# An antibody against an oily, acidic face of an acyl carrier protein

This site on an acyl carrier protein from Micromonospora poses a problem in mixed chemistry. Methionine, valine and isoleucine side chains lie beside a dense run of glutamates. A binder has to cover the oily surface without stranding those negative charges away from water or a partner.

The target sequence: MKEIVRGCMDSPSLDLQPDTDLWAAGITSMQVVRVMIAVEEEFEIELPEEVLTRETFTSVQAITQAVRELVAGESRVIGTSA

The starting antibody Fv: VH: QVQLQESGPGLVKPSETLSLTCTVSGGSIVRSNELWGWIRQPPGKGLEWIGSILGGEYTFYNPSLKSRVTISVDTSKNQFSLKMNSMTAADTAVYYCARGGRYRSSSGRFVRGRNFDYWGQGTLVTVSS VL: QSALTQPPSVSGAPGQRVAISCTGSSANIGRGRSVHWYQQLPRTAPKLLIYGNSNRPSGVPDRFSGSQSGTSASLVITGLQPEDEADYFCQSFDVSQIIWVFGTGTKVTVL

Modelled complex:
Amino acid sequence: MKEIVRGCMDSPSLDLQPDTDLWAAGITSMQVVRVMIAVEEEFEIELPEEVLTRETFTSVQAITQAVRELVAGESRVIGTSA
Amino acid sequence: QVQLQESGPGLVKPSETLSLTCTVSGGSIVRSNELWGWIRQPPGKGLEWIGSILGGEYTFYNPSLKSRVTISVDTSKNQFSLKMNSMTAADTAVYYCARGGRYRSSSGRFVRGRNFDYWGQGTLVTVSS
Amino acid sequence: QSALTQPPSVSGAPGQRVAISCTGSSANIGRGRSVHWYQQLPRTAPKLLIYGNSNRPSGVPDRFSGSQSGTSASLVITGLQPEDEADYFCQSFDVSQIIWVFGTGTKVTVL
Repeated sequence: MKEIVRGCMDSPSLDLQPDTDLWAAGITSMQVVRVMIAVEEEFEIELPEEVLTRETFTSVQAITQAVRELVAGESRVIGTSA
Repeated sequence: QVQLQESGPGLVKPSETLSLTCTVSGGSIVRSNELWGWIRQPPGKGLEWIGSILGGEYTFYNPSLKSRVTISVDTSKNQFSLKMNSMTAADTAVYYCARGGRYRSSSGRFVRGRNFDYWGQGTLVTVSS
Repeated sequence: QSALTQPPSVSGAPGQRVAISCTGSSANIGRGRSVHWYQQLPRTAPKLLIYGNSNRPSGVPDRFSGSQSGTSASLVITGLQPEDEADYFCQSFDVSQIIWVFGTGTKVTVL
């Protein structure tokens, strides 16, 4: 995940940690779209609109968690049970 | 069923700006996750991707062309347009608009194919003095 | 400006097998990236023929098949028919630059 985000931000001097706040580091809305496209291609998924939030793209950790939950939860997309 | 139709002038003078429009029916350009593109083909030659627009807002351009190219949307007419400035004879080509493919994965969710599944018929643009 | 490399032409008699190669690089094909193929009949728009290396859209005969290995892909036409005489283009997607890359095109001639 870090390498995808680093490539899309074009910020080689950025110390990119899992919890680095990407918005504070200067990620733009267009770069978020580039990250979305790269993630979808790498993991062979389409990110739904409910995942495409400012919170999801706050950090590498947040993006990674959203992808993991999407992949892990596919069998329970409709009619979520407790 | 999605249908695409290119329109615009067939003849452009050198150094002038080409303006083409793609009219889309049976689909929506501004719906999130929809990708639309412009591709050109010089006579007797191969296909060259010019640019794409995602969700009616985010544009991506072929790096070799991006200084001259703008893609925009008219949501009221469900159209997207190509403008290319500083035209030369090398830009003579058939210009196509196309839709990006979307497919269901084995999990039942959509994935983008990173291809173009529906194309317009194409319009020939000749650059000649 | 990058393009995927294809042979300019291939030919075969009706009923025979032809294969079209598509060669790229690690950036567009070589990391398991999907390759797509288009058929373009004379004076018509390209039509999606194969997507995701080997999937056929509805209406595409099973005599068309695709495969990918390393930095290359291949389109195979078996049982060659006169209506298969067309230009064929491969296409890939470079995710790092977010660009769509087409092949140079191959003319298939039915003898």

Nothing here was measured: all structures and effects on binding came from computer predictions of the interface. Numbering runs sequentially along each chain. Antibody residues are marked VH or VL, and unmarked residues belong to the target.

At the start, CDR-H2 and CDR-L3 covered the helix bearing M30, V33 and I37, while arginines from CDR-H3 and CDR-L1 paired with E40, E41, E42 and E46. A script chose the mutations, applying each set to the best design so far, the current lead.

## The acidic loop

Trial 1 was VH N33->A + VH Y103->F + VH S105->D + VH V111->I. VH N33 in CDR-H1 had grazed E46, L47 and L52. In CDR-H3, VH V111 had rested on E44 and I45, while the other two had no steady partner. Swapped into the starting design, the set impaired predicted binding and was dropped. No reliable pose emerged. An added aspartate may have been unwelcome near so many glutamates, but no mutation could be singled out.

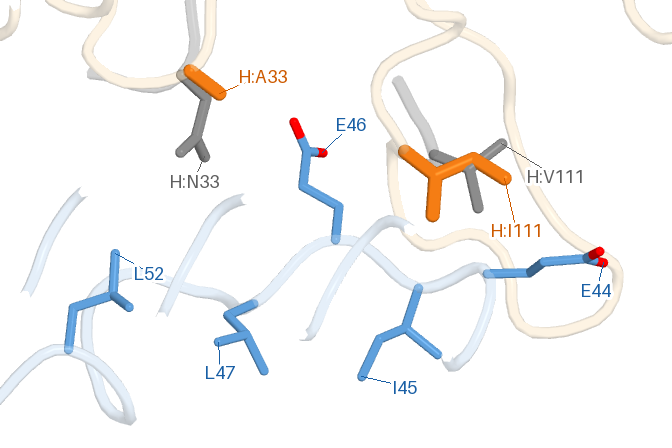
VH V111->I and VH N33->A, laid onto the earlier pose near E44, I45, E46, L47 and L52, with old side chains gray, new ones orange and target residues blue. Dashes in these pictures mark polar contacts in a single prediction; a bond that most other predictions lack is treated as absent in the text.

Trial 2 made VH F110->L, at a CDR-H3 residue whose backbone had hydrogen-bonded to that of E46. My read of the prediction was a probable gain in affinity, and this became the current lead. The leucine only brushed E46, so the contacts did not explain the gain.

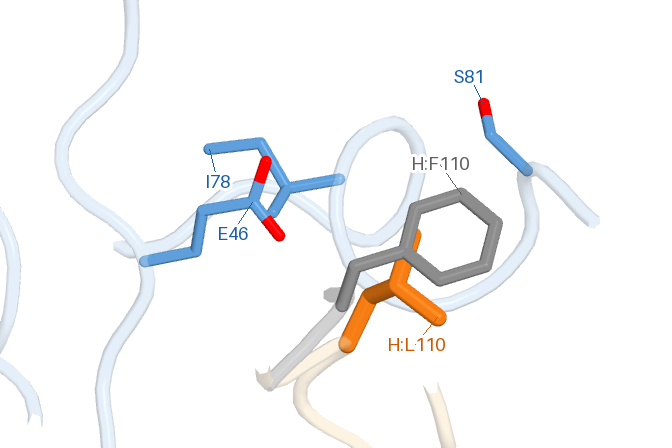
VH F110->L with target E46, I78 and S81.

## The rim of the site

Trial 3 paired VH G55->L + VL G32->N, replacing glycines in CDR-H2 and CDR-L1 that had no lasting contact. As a result, predicted affinity increased, and both were carried forward. VH L55 settled against M36, VL N32 grazed E41, and VH F60 picked up V33. Covering an oily methionine with leucine was a plausible benefit, though neither mutation was tried alone.

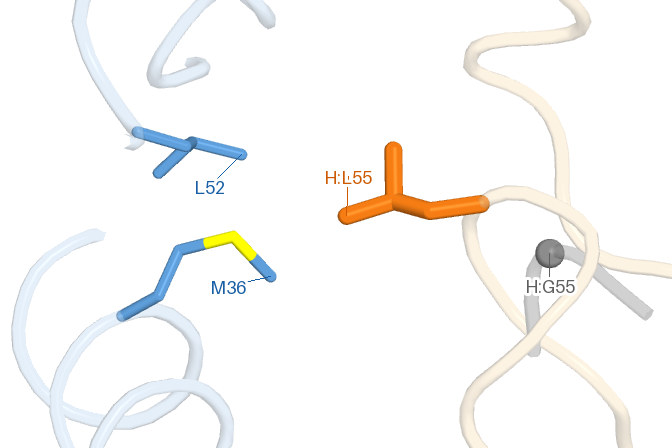
VH G55->L with target M36 and L52.

Trial 4 was VH S107->G, at a CDR-H3 position with no regular target partner. For this variant, the modelled strength of binding persisted at about the same level, and the current lead stayed. The glycine found no partner either, suggesting that the serine side chain had contributed little.

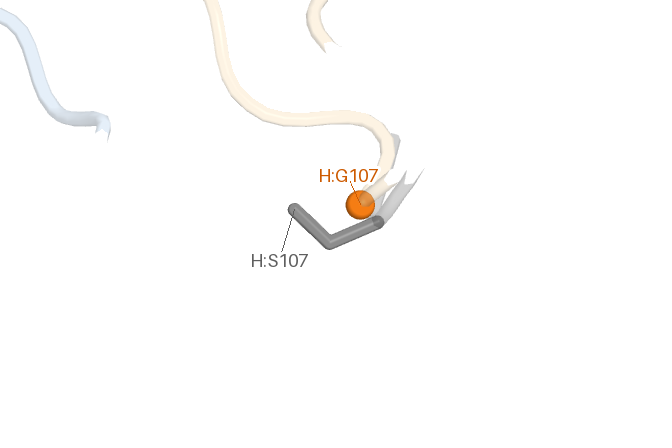
VH S107->G, with no target residue close enough to draw.

## Around the I37 helix

Trial 5 combined VL N32->T + VL F93->I + VL I98->L. VL N32 had grazed E41, while in CDR-L3, VL F93 had covered I37 and E41, and VL I98 had lain against R34 and I37. What this did to predicted binding was weaken it sharply, and the set was discarded. The complex had no dependable pose. The CDR-L3 replacements were still hydrophobic, so shape may have mattered as well as oiliness.

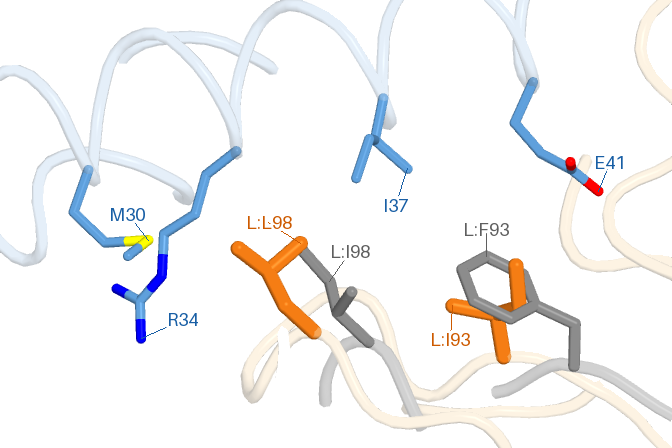
VL I98->L and VL F93->I with target M30, R34, I37 and E41.

Trial 6 tried VH S105->G + VL N32->Y. The serine had no steady contact, and the asparagine sat lightly against E41. In the current lead, the pair impaired computed binding and was not kept. VH G105 just reached E44, VL Y32 skimmed E41 and E42, and VL F93 lost its contact with E41. Trading established packing for glancing contacts may have been the cost.

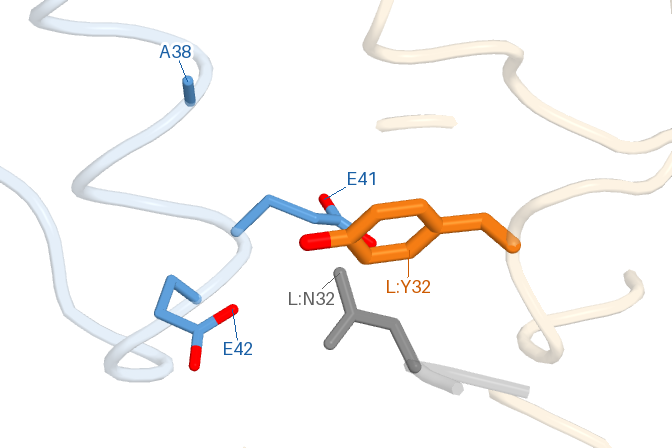
VL N32->Y near target A38, E41 and E42, with the old binder laid onto the new pose.

Trial 7 was VH L54->I + VH F60->L + VL F93->I + VL I98->G. All four old residues had touched I37. VH F60 had also covered M30 and V33, VL F93 had met E41, and VL I98 had met R34. The prediction read as a probable loss in affinity, so the current lead stood.

The pose shifted. VH I54 moved to M36, VH L60 kept V33 and I37 but not M30, and VL R33 came against E41. VL I93 barely reached its partners, and VL G98 had none. Thinning the cover over I37 from several sides probably hurt.

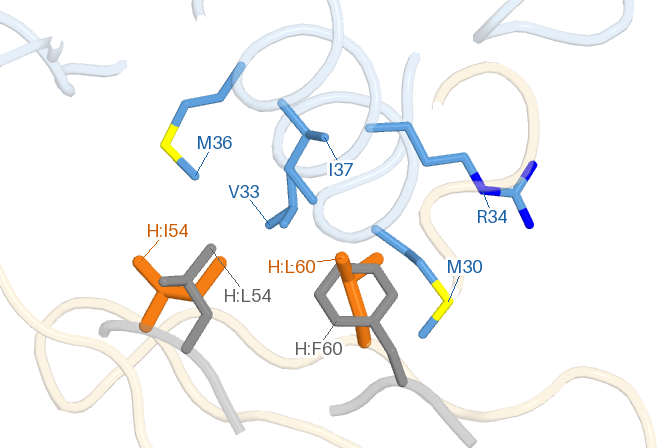
VH F60->L and VH L54->I with target M30, V33, R34, M36 and I37.

## The neighbourhood of E46

Trial 8 made only VH N33->G, removing a side chain that had brushed E46. Predicted affinity decreased as a result, and the mutation was set aside. The glycine made no steady contact. Elsewhere, VH F60 lost M30 and VL I98 lost I37, while VH R114 gained I37, VL R33 formed a salt bridge with E42, and VL Q97 made a backbone hydrogen bond to R34. These mixed changes gave no clear explanation.

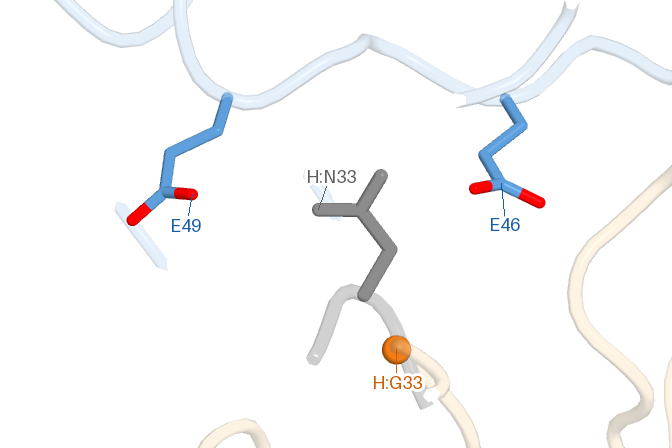
VH N33->G with target E46 and E49.

Trial 9 was VH R102->Y + VL I98->Y. The CDR-H3 arginine had formed a salt bridge with E46, and the isoleucine had rested on R34 and I37. For this variant, the computed strength of binding shrank, leaving the current lead in place.

VH Y102 only grazed E46, while VL Y98 kept both partners. VH R112 bridged to E46, VL R31 bridged to E41 and VL R33 met E44, but VH L54 lost I37 and VL F93 lost E41. The new ion pairs perhaps could not make up for the original one and the disturbed packing.

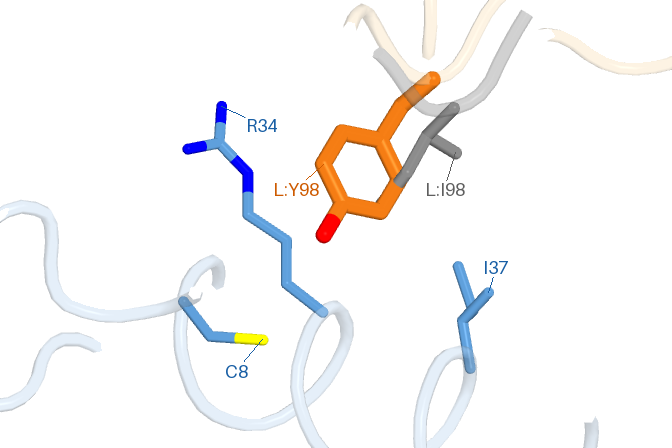
VL I98->Y with target C8, R34 and I37.

Trial 10 combined VH N33->G + VH S107->G + VH D117->E. Only VH N33 had touched the target, lightly at E46, and the two CDR-H3 residues had no steady partners. What the trio did to modelled binding was strengthen it, and it became the current lead.

None of the new residues held a contact. VH R114 gained packing on I37, and VH R109 let go of E74. Alone, VH N33->G had fared worse and VH S107->G had been neutral, so VH D117->E or the combination may have acted through loop shape. The contacts could not settle it.

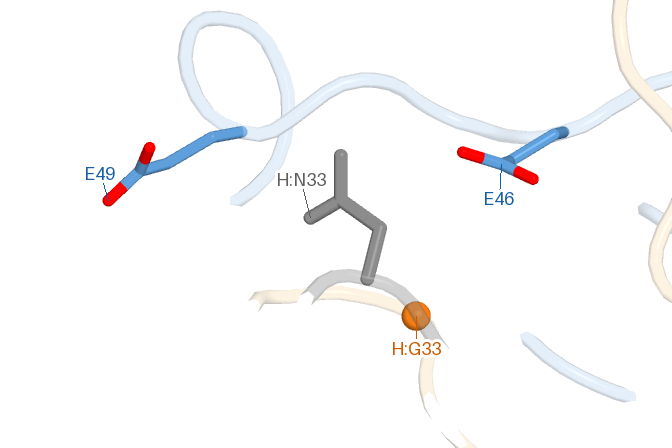
VH N33->G with target E46 and E49.

## CDR-H3 and the glutamates

Trial 11 was VH L110->Y + VH V111->I + VH R114->F + VL N32->R. In the current lead, VH L110 lay against E46 and hydrogen-bonded to its backbone, VH V111 touched E44, and VL N32 had no steady partner. VH R114 rested on I37 and E41 and formed salt bridges with E40 and E41. Swapping in the set impaired predicted binding, and it was dropped.

VH Y110 kept the backbone bond, VH I111 kept E44, and VL R32 gained a salt bridge to E44. VH F114 preserved the packing but could not pair with the glutamates, and VL F93 slipped off E41. The missing charge at VH 114 was a likely contributor.

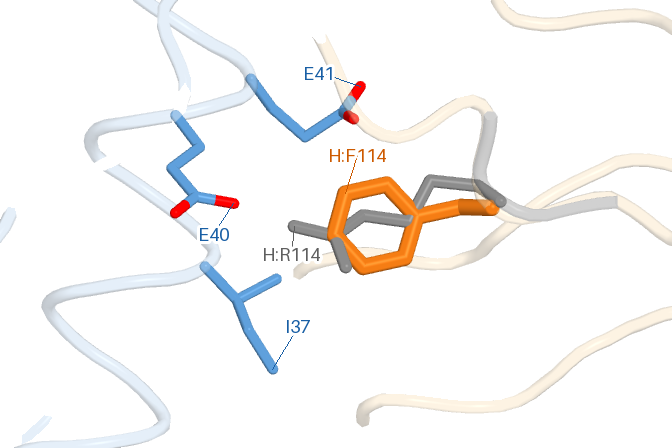
VH R114->F with target I37, E40 and E41.

Trial 12 made VH S105->T, where the serine had no stable contact. My read of the model was probably no real difference in affinity, and the current lead stayed. The threonine grazed E44, while VH R109 hydrogen-bonded to the E44 backbone and regained its packing and salt bridge with E74. Such peripheral contacts seemed to count for little.

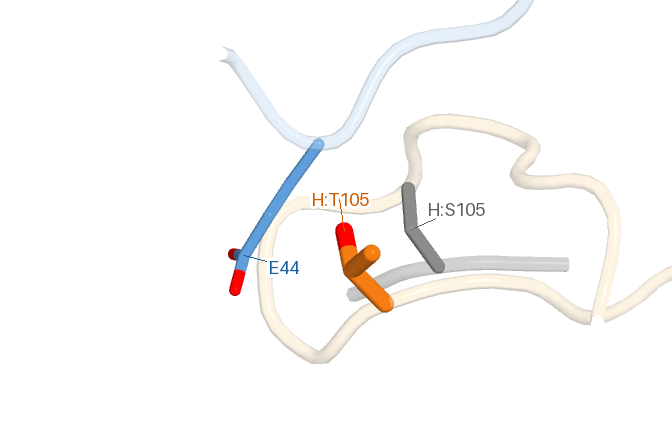
VH S105->T with target E44.

Trial 13 was VH S32->D + VH L54->F + VH R109->Y + VL F93->Y. VH S32 in CDR-H1 had no steady partner, VH L54 had touched I37, VH R109 had touched I45, and VL F93 had covered I37 and E41. Predicted affinity decreased steeply, and nothing was kept. No trustworthy pose remained to inspect. The set made the binder more negative and put larger side chains beside I37, and either could have hurt.

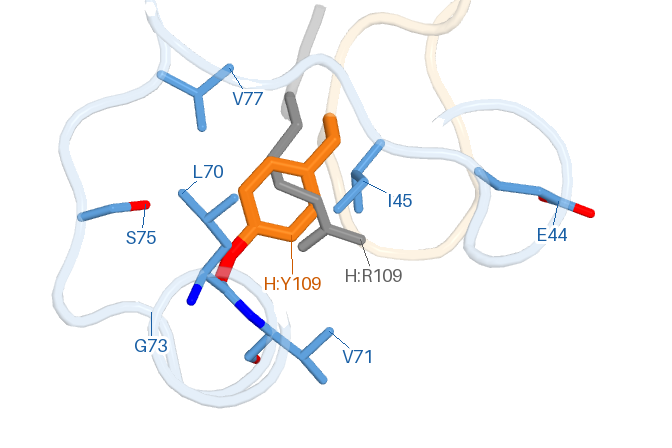
VH R109->Y with target E44, I45, L70, V71, G73, S75 and V77.

Trial 14 combined VH R112->T + VH R114->D + VL N32->F. VH R112 had bridged to E40 and lain along E46. VH R114 had bridged to E40 and E41 and touched I37, while VL N32 had no regular contact. The modelled strength of binding shrank drastically, and the current lead stood. The model could not place this variant with confidence. Repulsion was a reasonable suspect, since two positive charges were gone and an aspartate sat at a position that had faced glutamates.

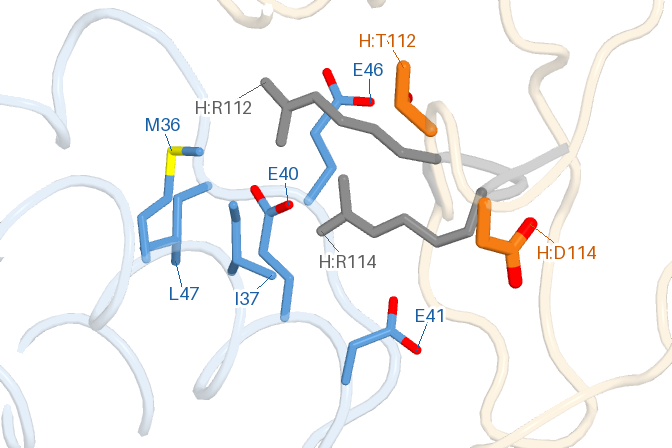
VH R112->T and VH R114->D, laid onto the earlier pose near target M36, I37, E40, E41, E46 and L47.

## Where the helix meets the loop

Trial 15 was VH L55->Y + VH F60->I + VH R114->K + VL N32->I. VH L55 had rested on M36, and VH F60 on M30, V33 and I37. VH R114 had touched I37 and paired with E40 and E41, and VL N32 still lacked a partner. The effect on predicted binding was to strengthen it, making this the current lead.

VH Y55 reached E49 and L52, VH I60 moved to R34, and VL I32 lay against E42 and E44. VH K114 kept its packing and the E41 salt bridge, though not the one to E40. VH Y58 left S29 and M30 for L52, VH Y61 took over M30, VH L54 left I37, and VH R109 paired with E74. Wider coverage with the charge preserved may explain the gain, but no one mutation could claim it.

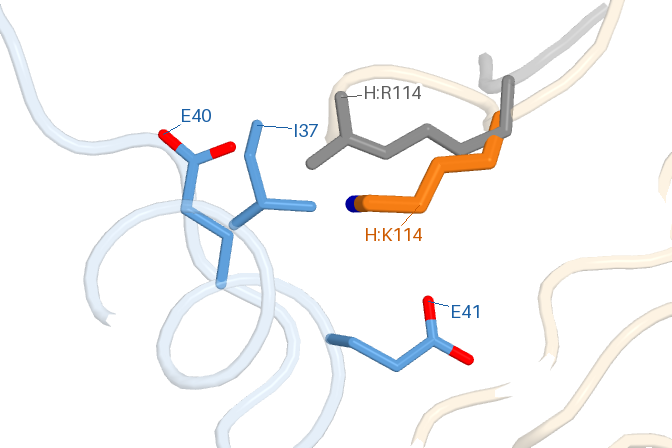
VH R114->K with target I37, E40 and E41.

Trial 16 made VH R112->N. The arginine had bridged to E40, lain along E46 and hydrogen-bonded to the L47 backbone. In the current lead, the change did not appreciably alter computed binding, and it was not adopted. The asparagine only skimmed E46, and the pose was different. The arginine therefore looked replaceable, although a different docking may have masked its loss.

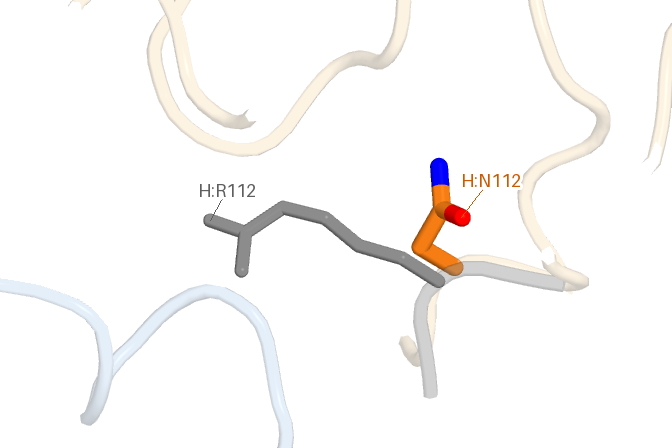
VH R112->N, with the old binder laid onto the new pose and no target residue close enough to draw.

## What this target wants

The best design overall came from trial 15. It carried VH N33->G + VH G55->Y + VH F60->I + VH S107->G + VH F110->L + VH R114->K + VH D117->E + VL G32->I. Its predicted binding was far better than the start's, with moderate confidence in the modelled interface.

Its sequence: VH: QVQLQESGPGLVKPSETLSLTCTVSGGSIVRSGELWGWIRQPPGKGLEWIGSILYGEYTIYNPSLKSRVTISVDTSKNQFSLKMNSMTAADTAVYYCARGGRYRSSGGRLVRGKNFEYWGQGTLVTVSS VL: QSALTQPPSVSGAPGQRVAISCTGSSANIGRIRSVHWYQQLPRTAPKLLIYGNSNRPSGVPDRFSGSQSGTSASLVITGLQPEDEADYFCQSFDVSQIIWVFGTGTKVTVL

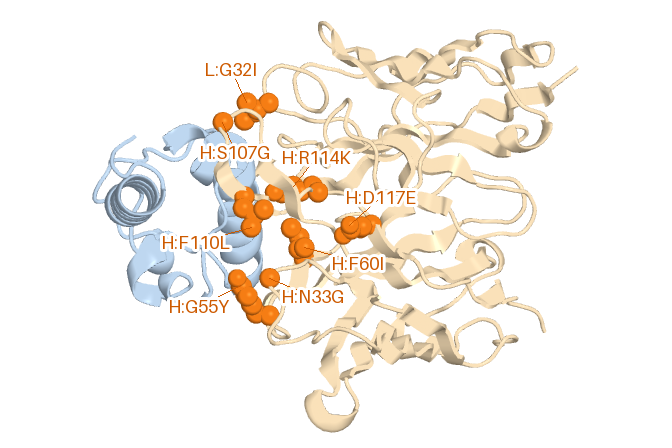
The whole final complex, with the target pale blue, the binder pale orange and side chains that differ from the start as orange spheres.

The predictions favored well-fitted hydrophobic cover on the helix, with VL F93 and VH L35 on I37, VH L54 on M36, and VL I98 on R34 and A38. Every trial that changed VL F93, VL I98 or VH L54 fared worse, although always with other mutations present. Improved designs also had leucine or tyrosine at VH 55, reaching M36 or L52. Leucine in place of phenylalanine at VH 110 was the only mutation shown to help by itself.

Opposite the glutamates, the predictions favored positive side chains: arginine or lysine at VH 114 for E41, with VH R102 on E46 and VL R33 on E42. VH R112 paired with E40 but appeared less essential, and small neutral swaps at VH 105 or VH 107 alone made little difference.

The predictions argued against introducing aspartate near this acidic face, removing the charge at VH 114, or reshaping several residues around I37 at once in CDR-L3. These warnings all rested on grouped mutations, so they apply more firmly to the combinations than to any single residue.